Designing a nanobody against a DUF2442 domain-containing protein

The target is a DUF2442 domain-containing protein, possibly just one domain of it, and the binder is a 119-residue nanobody.

Target sequence: MGQQKKAQLLTVTAAVYVTDNTLRITFSNGEERLLDFTPLMQQGICRKLQDKNYFKSFTLDPFTIDWNNEIGFASEYLYEQSVRL

Starting nanobody: EVQLVESGGGLVKPGGSLRLSCAASGFTFSSYEMAWFRQAPGKEREFVSKIDPGGSTEYADSVKGRFTISRDNAKNSLYLQMNSLRAEDTAVYYCARIVRSGIFLRKIWGQGTLVTVSS

Predicted structure:
């Protein structure tokens, strides 16, 4: 019996910029959630997210929201930290 | 010191098959999720398939039923069996080591192997 994997339960199916530092993220369970990335923009390479053009340039795969192959947040973390609409 | 070396790419006709290999060194291969991505000319690199350390697999919808990912931990090798190839499968295929560190997910890439599907 393998452990329950977060990727099996939830993947990211869509993401849309809303305002400020917030994305609306749709997950494979049908939920839409909001995540404010402000706390995540404060250190290291993640400070690049403070540039709005860079922040809006994200791409998706099922397991991450990714910026320029430089910054990727795991989908399980995005779900855990986001707020249900 | 971490190395991922892809091989097995080539020219193949539509409907044909190819098997890609990725030889891994410089890390504990059996402990990591591994994946295949591909990049067609002028496009972003896209997910193809992944396999976790325990053998669970996932596939992009565009390749389900045609591609099979596998691993041989004794040989530190990752494989992609590609059947029923189509022109749209033409791309450079990359082996990737998936590293989860806290909240982050990063991909460590190989050099790629070219697959061309053409008459």
């Amino acid at each position: 019996m393998g452990q329950q994997k977060k990727a099996q339960l939830l993947t990211v199916t869509a993401a849309v910029y809303v305002t400020d530092n917030t994305l609306r993220i749709t997950f494979s369970n049908g939920e839409e959630r909001l995540l404010d990335f402000t706390p995540l923009m404060q250190q290291g390479i993640c400070r690049k997210l403070q540039d709005k053009n860079y922040f809006k340039s994200f791409t998706l795969d099922p397991f991450t929201i990714d910026w320029n192959n430089e910054i990727g947040f795991a989908s399980e973390y995005l779900y855990e930290q986001s707020v249900r609409l | 010191e971490v190395q991922l070396v892809e091989s097995g790419g080539g020219l193949v006709k539509p409907g044909g098959s190819l098997r890609l290999s990725c030889a891994a060194s410089g890390f504990t291969f059996s402990s990591y999720e591994m994946a295949w991505f591909r990049q067609a000319p002028g496009k972003e690199r896209e997910f193809v398939s992944k396999i976790d350390p325990g053998g669970s697999t996932e596939y992009a919808d565009s390749v389900k039923g045609r591609f099979t990912i596998s691993r041989d931990n004794a040989k530190n090798s990752l494989y992609l069996q590609m059947n029923s190839l189509r022109a749209e499968d033409t791309a450079v295929y990359y082996c990737a080591r998936i590293v989860r560190s806290g909240i982050f997910l990063r991909k460590i890439w190989g050099q790629g192997t070219l697959v061309t599907v053409s008459s």

The site spans the target's strand residues Gly72 to Ala74, a loop bearing Phe63, and the acidic Asp61 and Glu76. The nanobody, numbered sequentially along its chain, reaches it mainly through the third binding loop, CDR3. All structures and binding outcomes here are computed predictions, not measurements.

Round 1. K50I/D52E alters CDR2, where Lys50 rests against target Phe63 and Asp52 has no steady partner. What follows for predicted binding is enhancement, and this becomes the current lead. Ile50 still meets Phe63, Glu52 stays free, and binder Lys107 gains a hydrogen bond to target Thr64. That bond may help, but neither mutation can take sole credit.

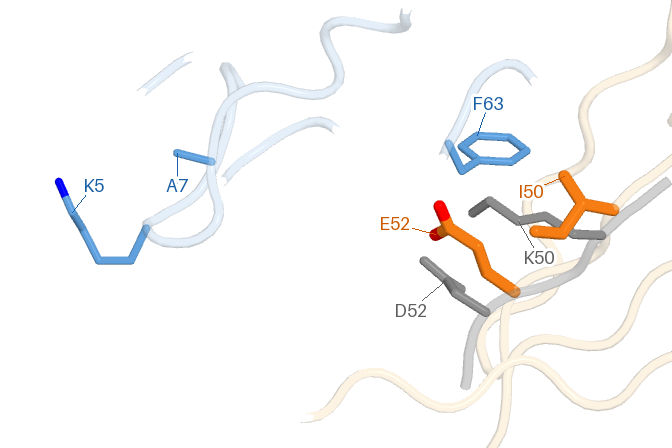
K50I/D52E, with old side chains in gray, new ones in orange, and target Lys5, Ala7 and Phe63 in blue. Only one of the repeated predictions is pictured each time, with dashes for its possible hydrogen bonds; a bond that most other predictions lack is treated as absent in the text.

Round 2. F104Y/L105Y puts two tyrosines in CDR3. Phe104 lies against target Cys46 and Phe73, while Leu105 touches target Thr64 and Ala74 and makes a backbone hydrogen bond with Gly72. With this pair, predicted binding gets far worse. No reliable bound arrangement emerges, perhaps because these snug spots cannot take extra bulk and hydroxyl groups.

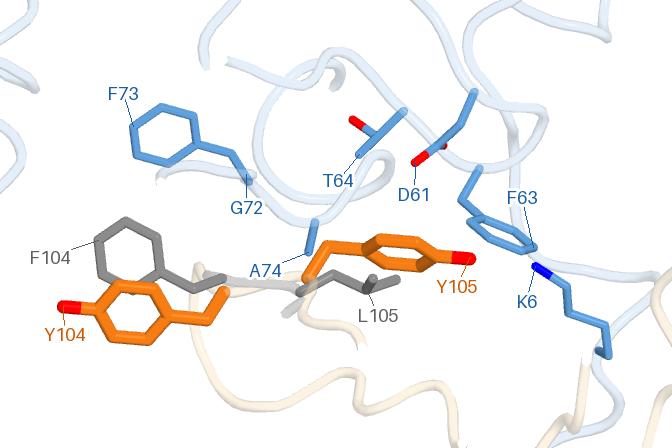
F104Y/L105Y with target Thr64, Gly72, Phe73 and Ala74.

Round 3. L105S alone swaps the leucine beside target Thr64 and Ala74 for a small, polar serine. The variant is predicted to engage the target far less strongly than the current lead, and its placement is uncertain. Serine could offer the same backbone bond, so the missing hydrophobic side chain is the likely cause.

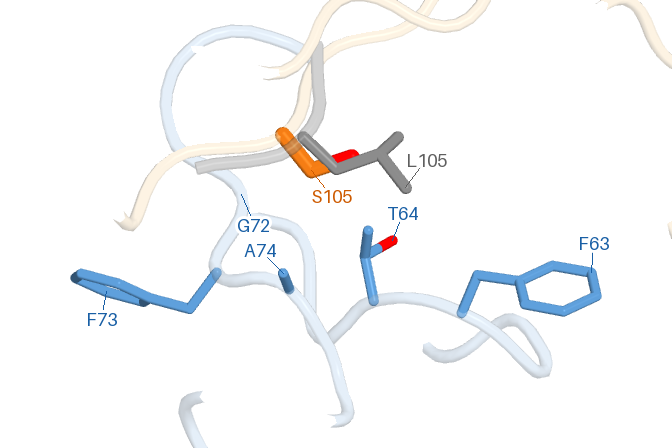
L105S with target Phe63, Thr64, Gly72 and Ala74.

Round 4. I50L/I103T changes Ile50, on target Phe63, and CDR3's Ile103, which touches target Phe73 and Tyr77 and bonds backbone to backbone with Ala74. The predicted result is no net effect, so the current lead stays. Both new residues keep those contacts, suggesting that threonine, branched like isoleucine, can fit here.

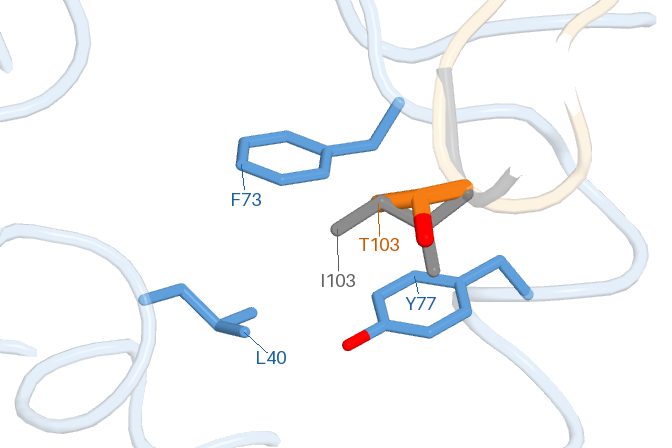
I103T with target Leu40, Phe73 and Tyr77.

Round 5. R100F/F104Q replaces CDR3's Arg100, which forms a salt bridge with target Glu76, and the ring against target Cys46 and Phe73. Here, modelled binding gets much worse, with no dependable picture of the complex. Losing the charge pair, exchanging a hydrophobic ring for an amide, or both could be responsible.

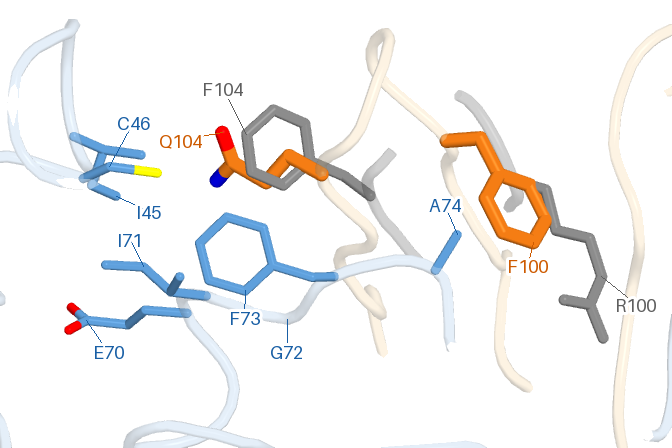
R100F/F104Q with target Cys46, Gly72, Phe73 and Ala74.

Round 6. F104H/L105F puts histidine at the contact with target Cys46 and Phe73, and phenylalanine at the contact with Thr64 and Ala74. This variant is expected to bind far less strongly than the current lead. It cannot be placed with confidence. Histidine may be too polar, or phenylalanine too broad for leucine's space.

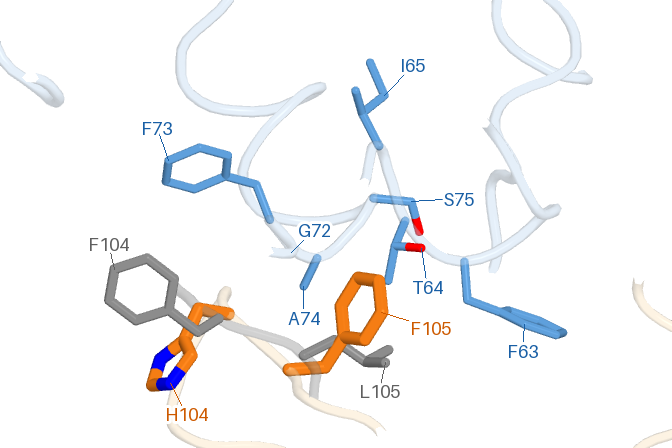
F104H/L105F laid onto the earlier design's pose, with target Thr64, Phe73 and Ala74.

Round 7. F104H/K107Y again alters the ring on target Cys46 and Phe73, along with CDR3's Lys107, which pairs with target Asp61 and hydrogen-bonds to Thr64. What follows is a large predicted impairment. The new contacts are unresolved, but tyrosine cannot supply lysine's charge, which may compound poorer packing by histidine.

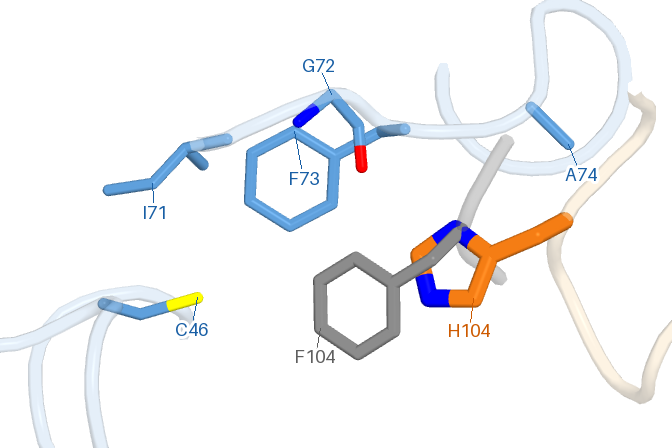
F104H with target Cys46, Ile71 and Phe73.

Round 8. I50V/I103T shortens two isoleucines, one on target Phe63 and the other on Phe73 and Tyr77. When it comes to this pair, predicted binding gets worse, and no clear binding position emerges. The only difference from round 4 is valine instead of leucine at 50, so valine may be too short to reach Phe63 well, at least alongside Thr103.

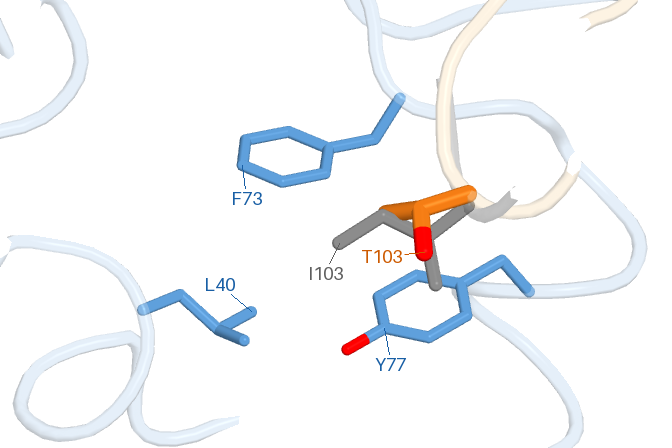
I103T shown with Leu40, Phe73 and Tyr77 of the target.

Round 9. R100W/I103F brings aromatic rings in for the arginine paired with target Glu76 and the isoleucine against Phe73 and Tyr77. The variant is predicted to hold the target far more weakly than the current lead. Its bound geometry is uncertain, though lost charge and crowding are both plausible causes.

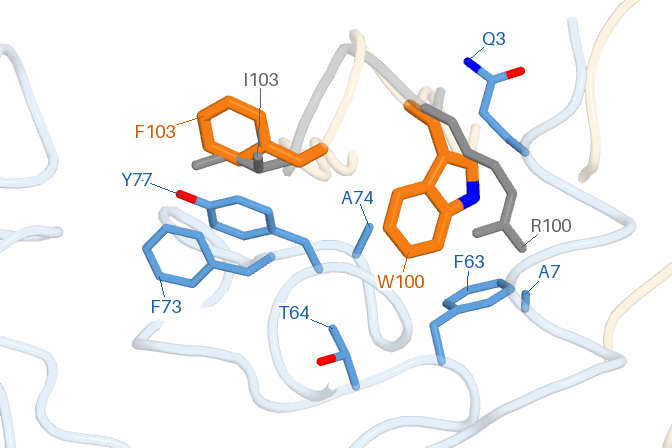
R100W/I103F with target Phe73, Ala74 and Tyr77.

Round 10. I50K/L105I restores lysine at the contact with target Phe63 and replaces the leucine on Thr64 and Ala74 with its isomer. Computed binding shows no net change, and neither mutation is kept. Both positions retain their contacts. Binder Ala35, Phe37 and Ile98 now also meet Phe63, while Lys107 loses its bond to Thr64. These shifts may offset each other, and isoleucine appears to be a workable substitute at 105.

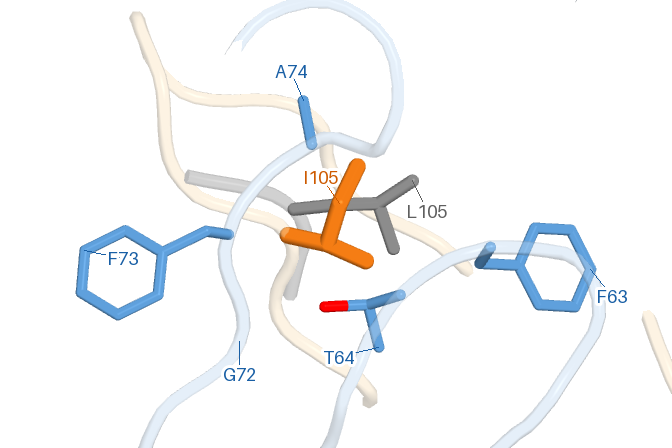
L105I with target Phe63, Thr64, Gly72 and Ala74.

Round 11. R100D/L105T reverses the charge facing target Glu76 and puts threonine in place of the leucine on Thr64 and Ala74. With these mutations, predicted binding gets far worse, leaving no trustworthy arrangement to inspect. Aspartate probably repels Glu76, and threonine may share serine's shortage of hydrophobic surface.

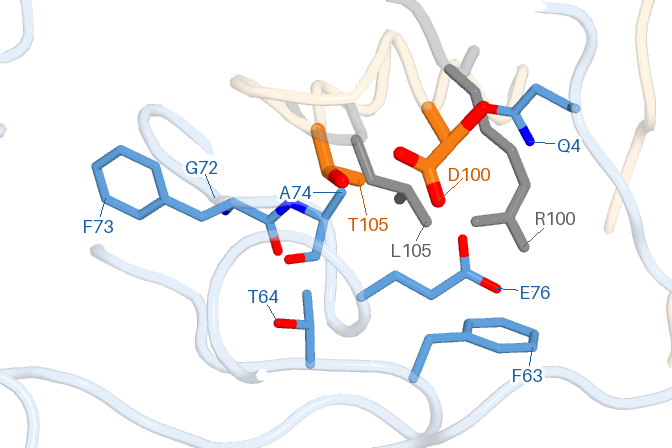
R100D/L105T with target Thr64, Ala74 and Glu76.

Round 12. I50K/R100K substitutes lysine for both the isoleucine on target Phe63 and the arginine paired with Glu76. The variant is predicted to engage less strongly than the current lead. Both contacts survive, and the gains and loss elsewhere repeat those of round 10. Arginine's broader charged group may suit Glu76 better, but the contacts alone do not explain the drop.

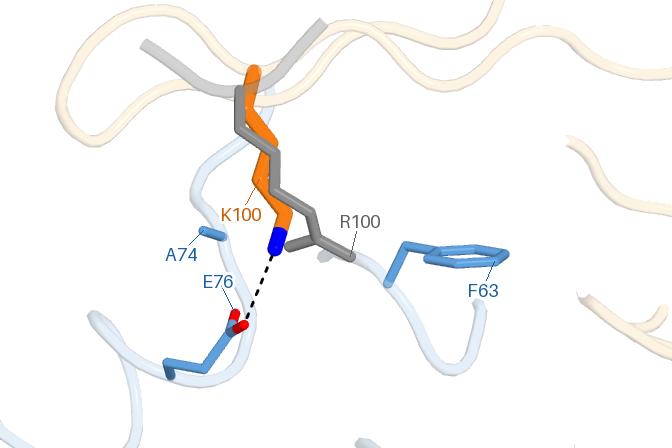
R100K with target Phe63, Ala74 and Glu76.

Round 13. E58F replaces a CDR2 glutamate that has no lasting contact with the target. What follows is a large predicted enhancement, and the variant becomes the current lead. Phe58 settles against target Leu9, Thr11, Pro62 and Phe63. Its ring likely buries a mostly hydrophobic patch that a charged side chain could not use.

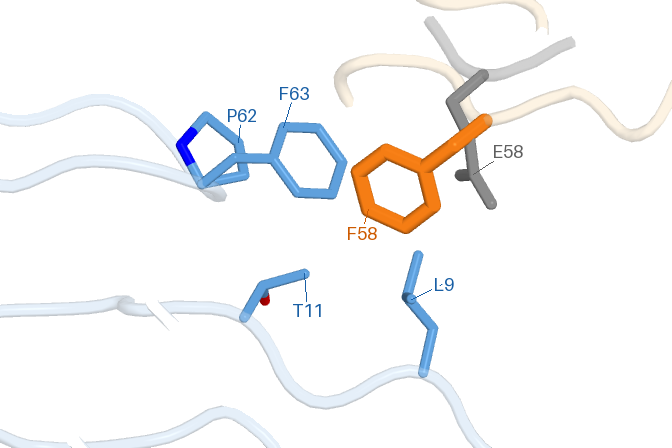
E58F with target Leu9, Thr11, Pro62 and Phe63.

Round 14. I50K/I103P changes the isoleucines on target Phe63 and on Phe73 and Tyr77. Here, predicted binding gets better, and both mutations join the current lead. Lys50 touches Phe63, while Pro103 keeps Tyr77 and the backbone bond to target Ala74 but gives up Phe73. Proline may stiffen CDR3 in a useful shape, though its effect cannot be separated from lysine's.

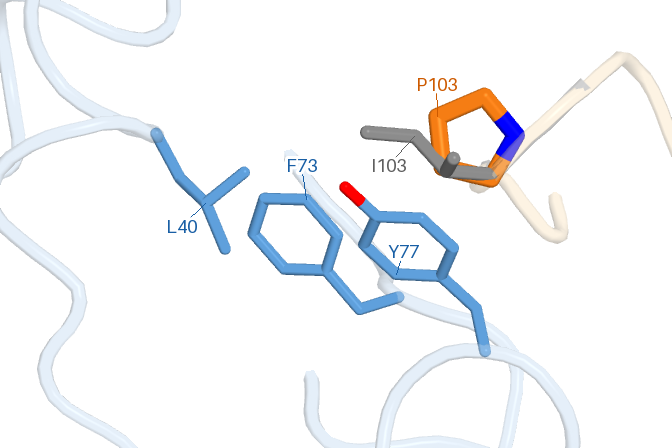
I103P with target Leu40, Phe73 and Tyr77.

Round 15. F58I/R100N replaces the ring now resting on target Leu9 and Phe63, and the arginine paired with Glu76. The variant is expected to bind far less strongly than the current lead. Ile58 keeps both partners, but Asn100 only grazes target Ala74 and Glu76. The lost salt bridge is the likelier cause, although the smaller side chain at 58 may contribute.

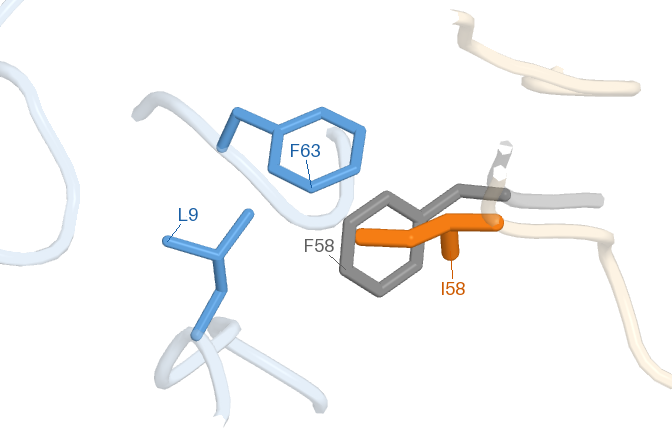
F58I with target Leu9 and Phe63.

Round 16. R100I/K107R changes the arginine on target Glu76 and the lysine on Asp61 and Thr64. The predicted consequence is severe impairment. Ile100 scarcely reaches target Ala74, while Arg107 forms salt bridges with Asp61 and Asp66 but lacks the Thr64 bond. The added charge pair apparently cannot make up for what is lost.

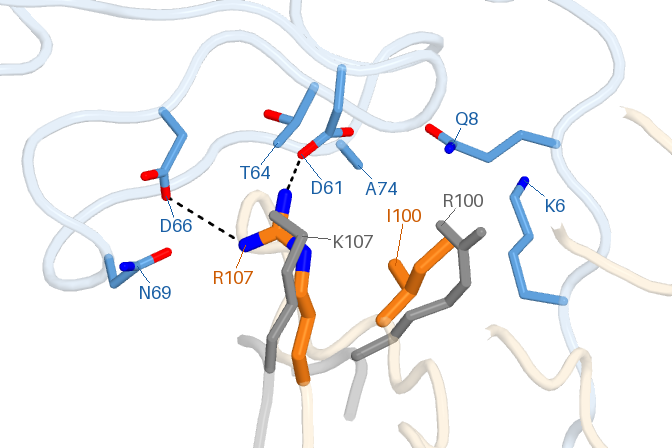
R100I/K107R with target Asp61, Thr64, Asp66 and Ala74.

The best design overall comes from round 14 and carries D52E/E58F/I103P, with position 50 back at its original lysine. It is predicted to bind far better than the start, with moderate confidence in the modelled interface.

Final nanobody: EVQLVESGGGLVKPGGSLRLSCAASGFTFSSYEMAWFRQAPGKEREFVSKIEPGGSTFYADSVKGRFTISRDNAKNSLYLQMNSLRAEDTAVYYCARIVRSGPFLRKIWGQGTLVTVSS

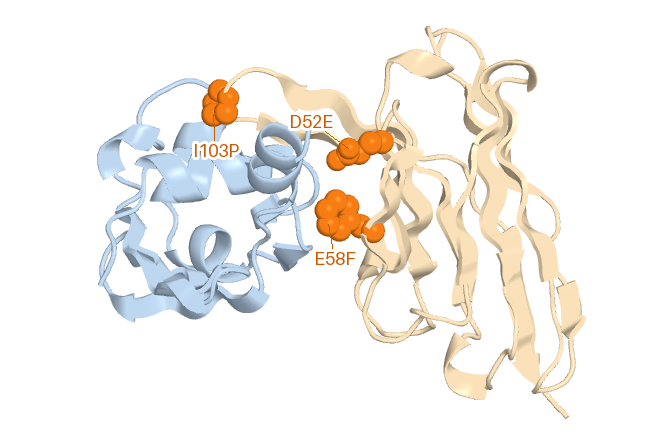
The final complex, with the target in pale blue, the binder in pale orange, and side chains that differ from the start as orange spheres.

For this target, the predictions favor a CDR3 with a hydrophobic center and positive flanks. Binder positions 103 and 105 make backbone hydrogen bonds to target Ala74 and Gly72. Proline or isoleucine suits 103, leucine or isoleucine suits 105, and Phe104 between them covers target Cys46 and Phe73. On either side, binder Arg100 pairs with target Glu76 and binder Lys107 with target Asp61.

They also favor covering the patch around target Leu9, Pro62 and Phe63. Phenylalanine at binder position 58 gives the clearest single gain, joining framework Phe47 and a side chain with enough reach at 50, such as lysine, isoleucine or leucine.

The changes to avoid are small polar residues or aromatic rings at 105, valine at 50, more polar replacements for Phe104, and giving up Arg100 or the charge at 107. Of these warnings, only serine at 105 rests on a lone mutation against the current lead; the others are inferred from pairs.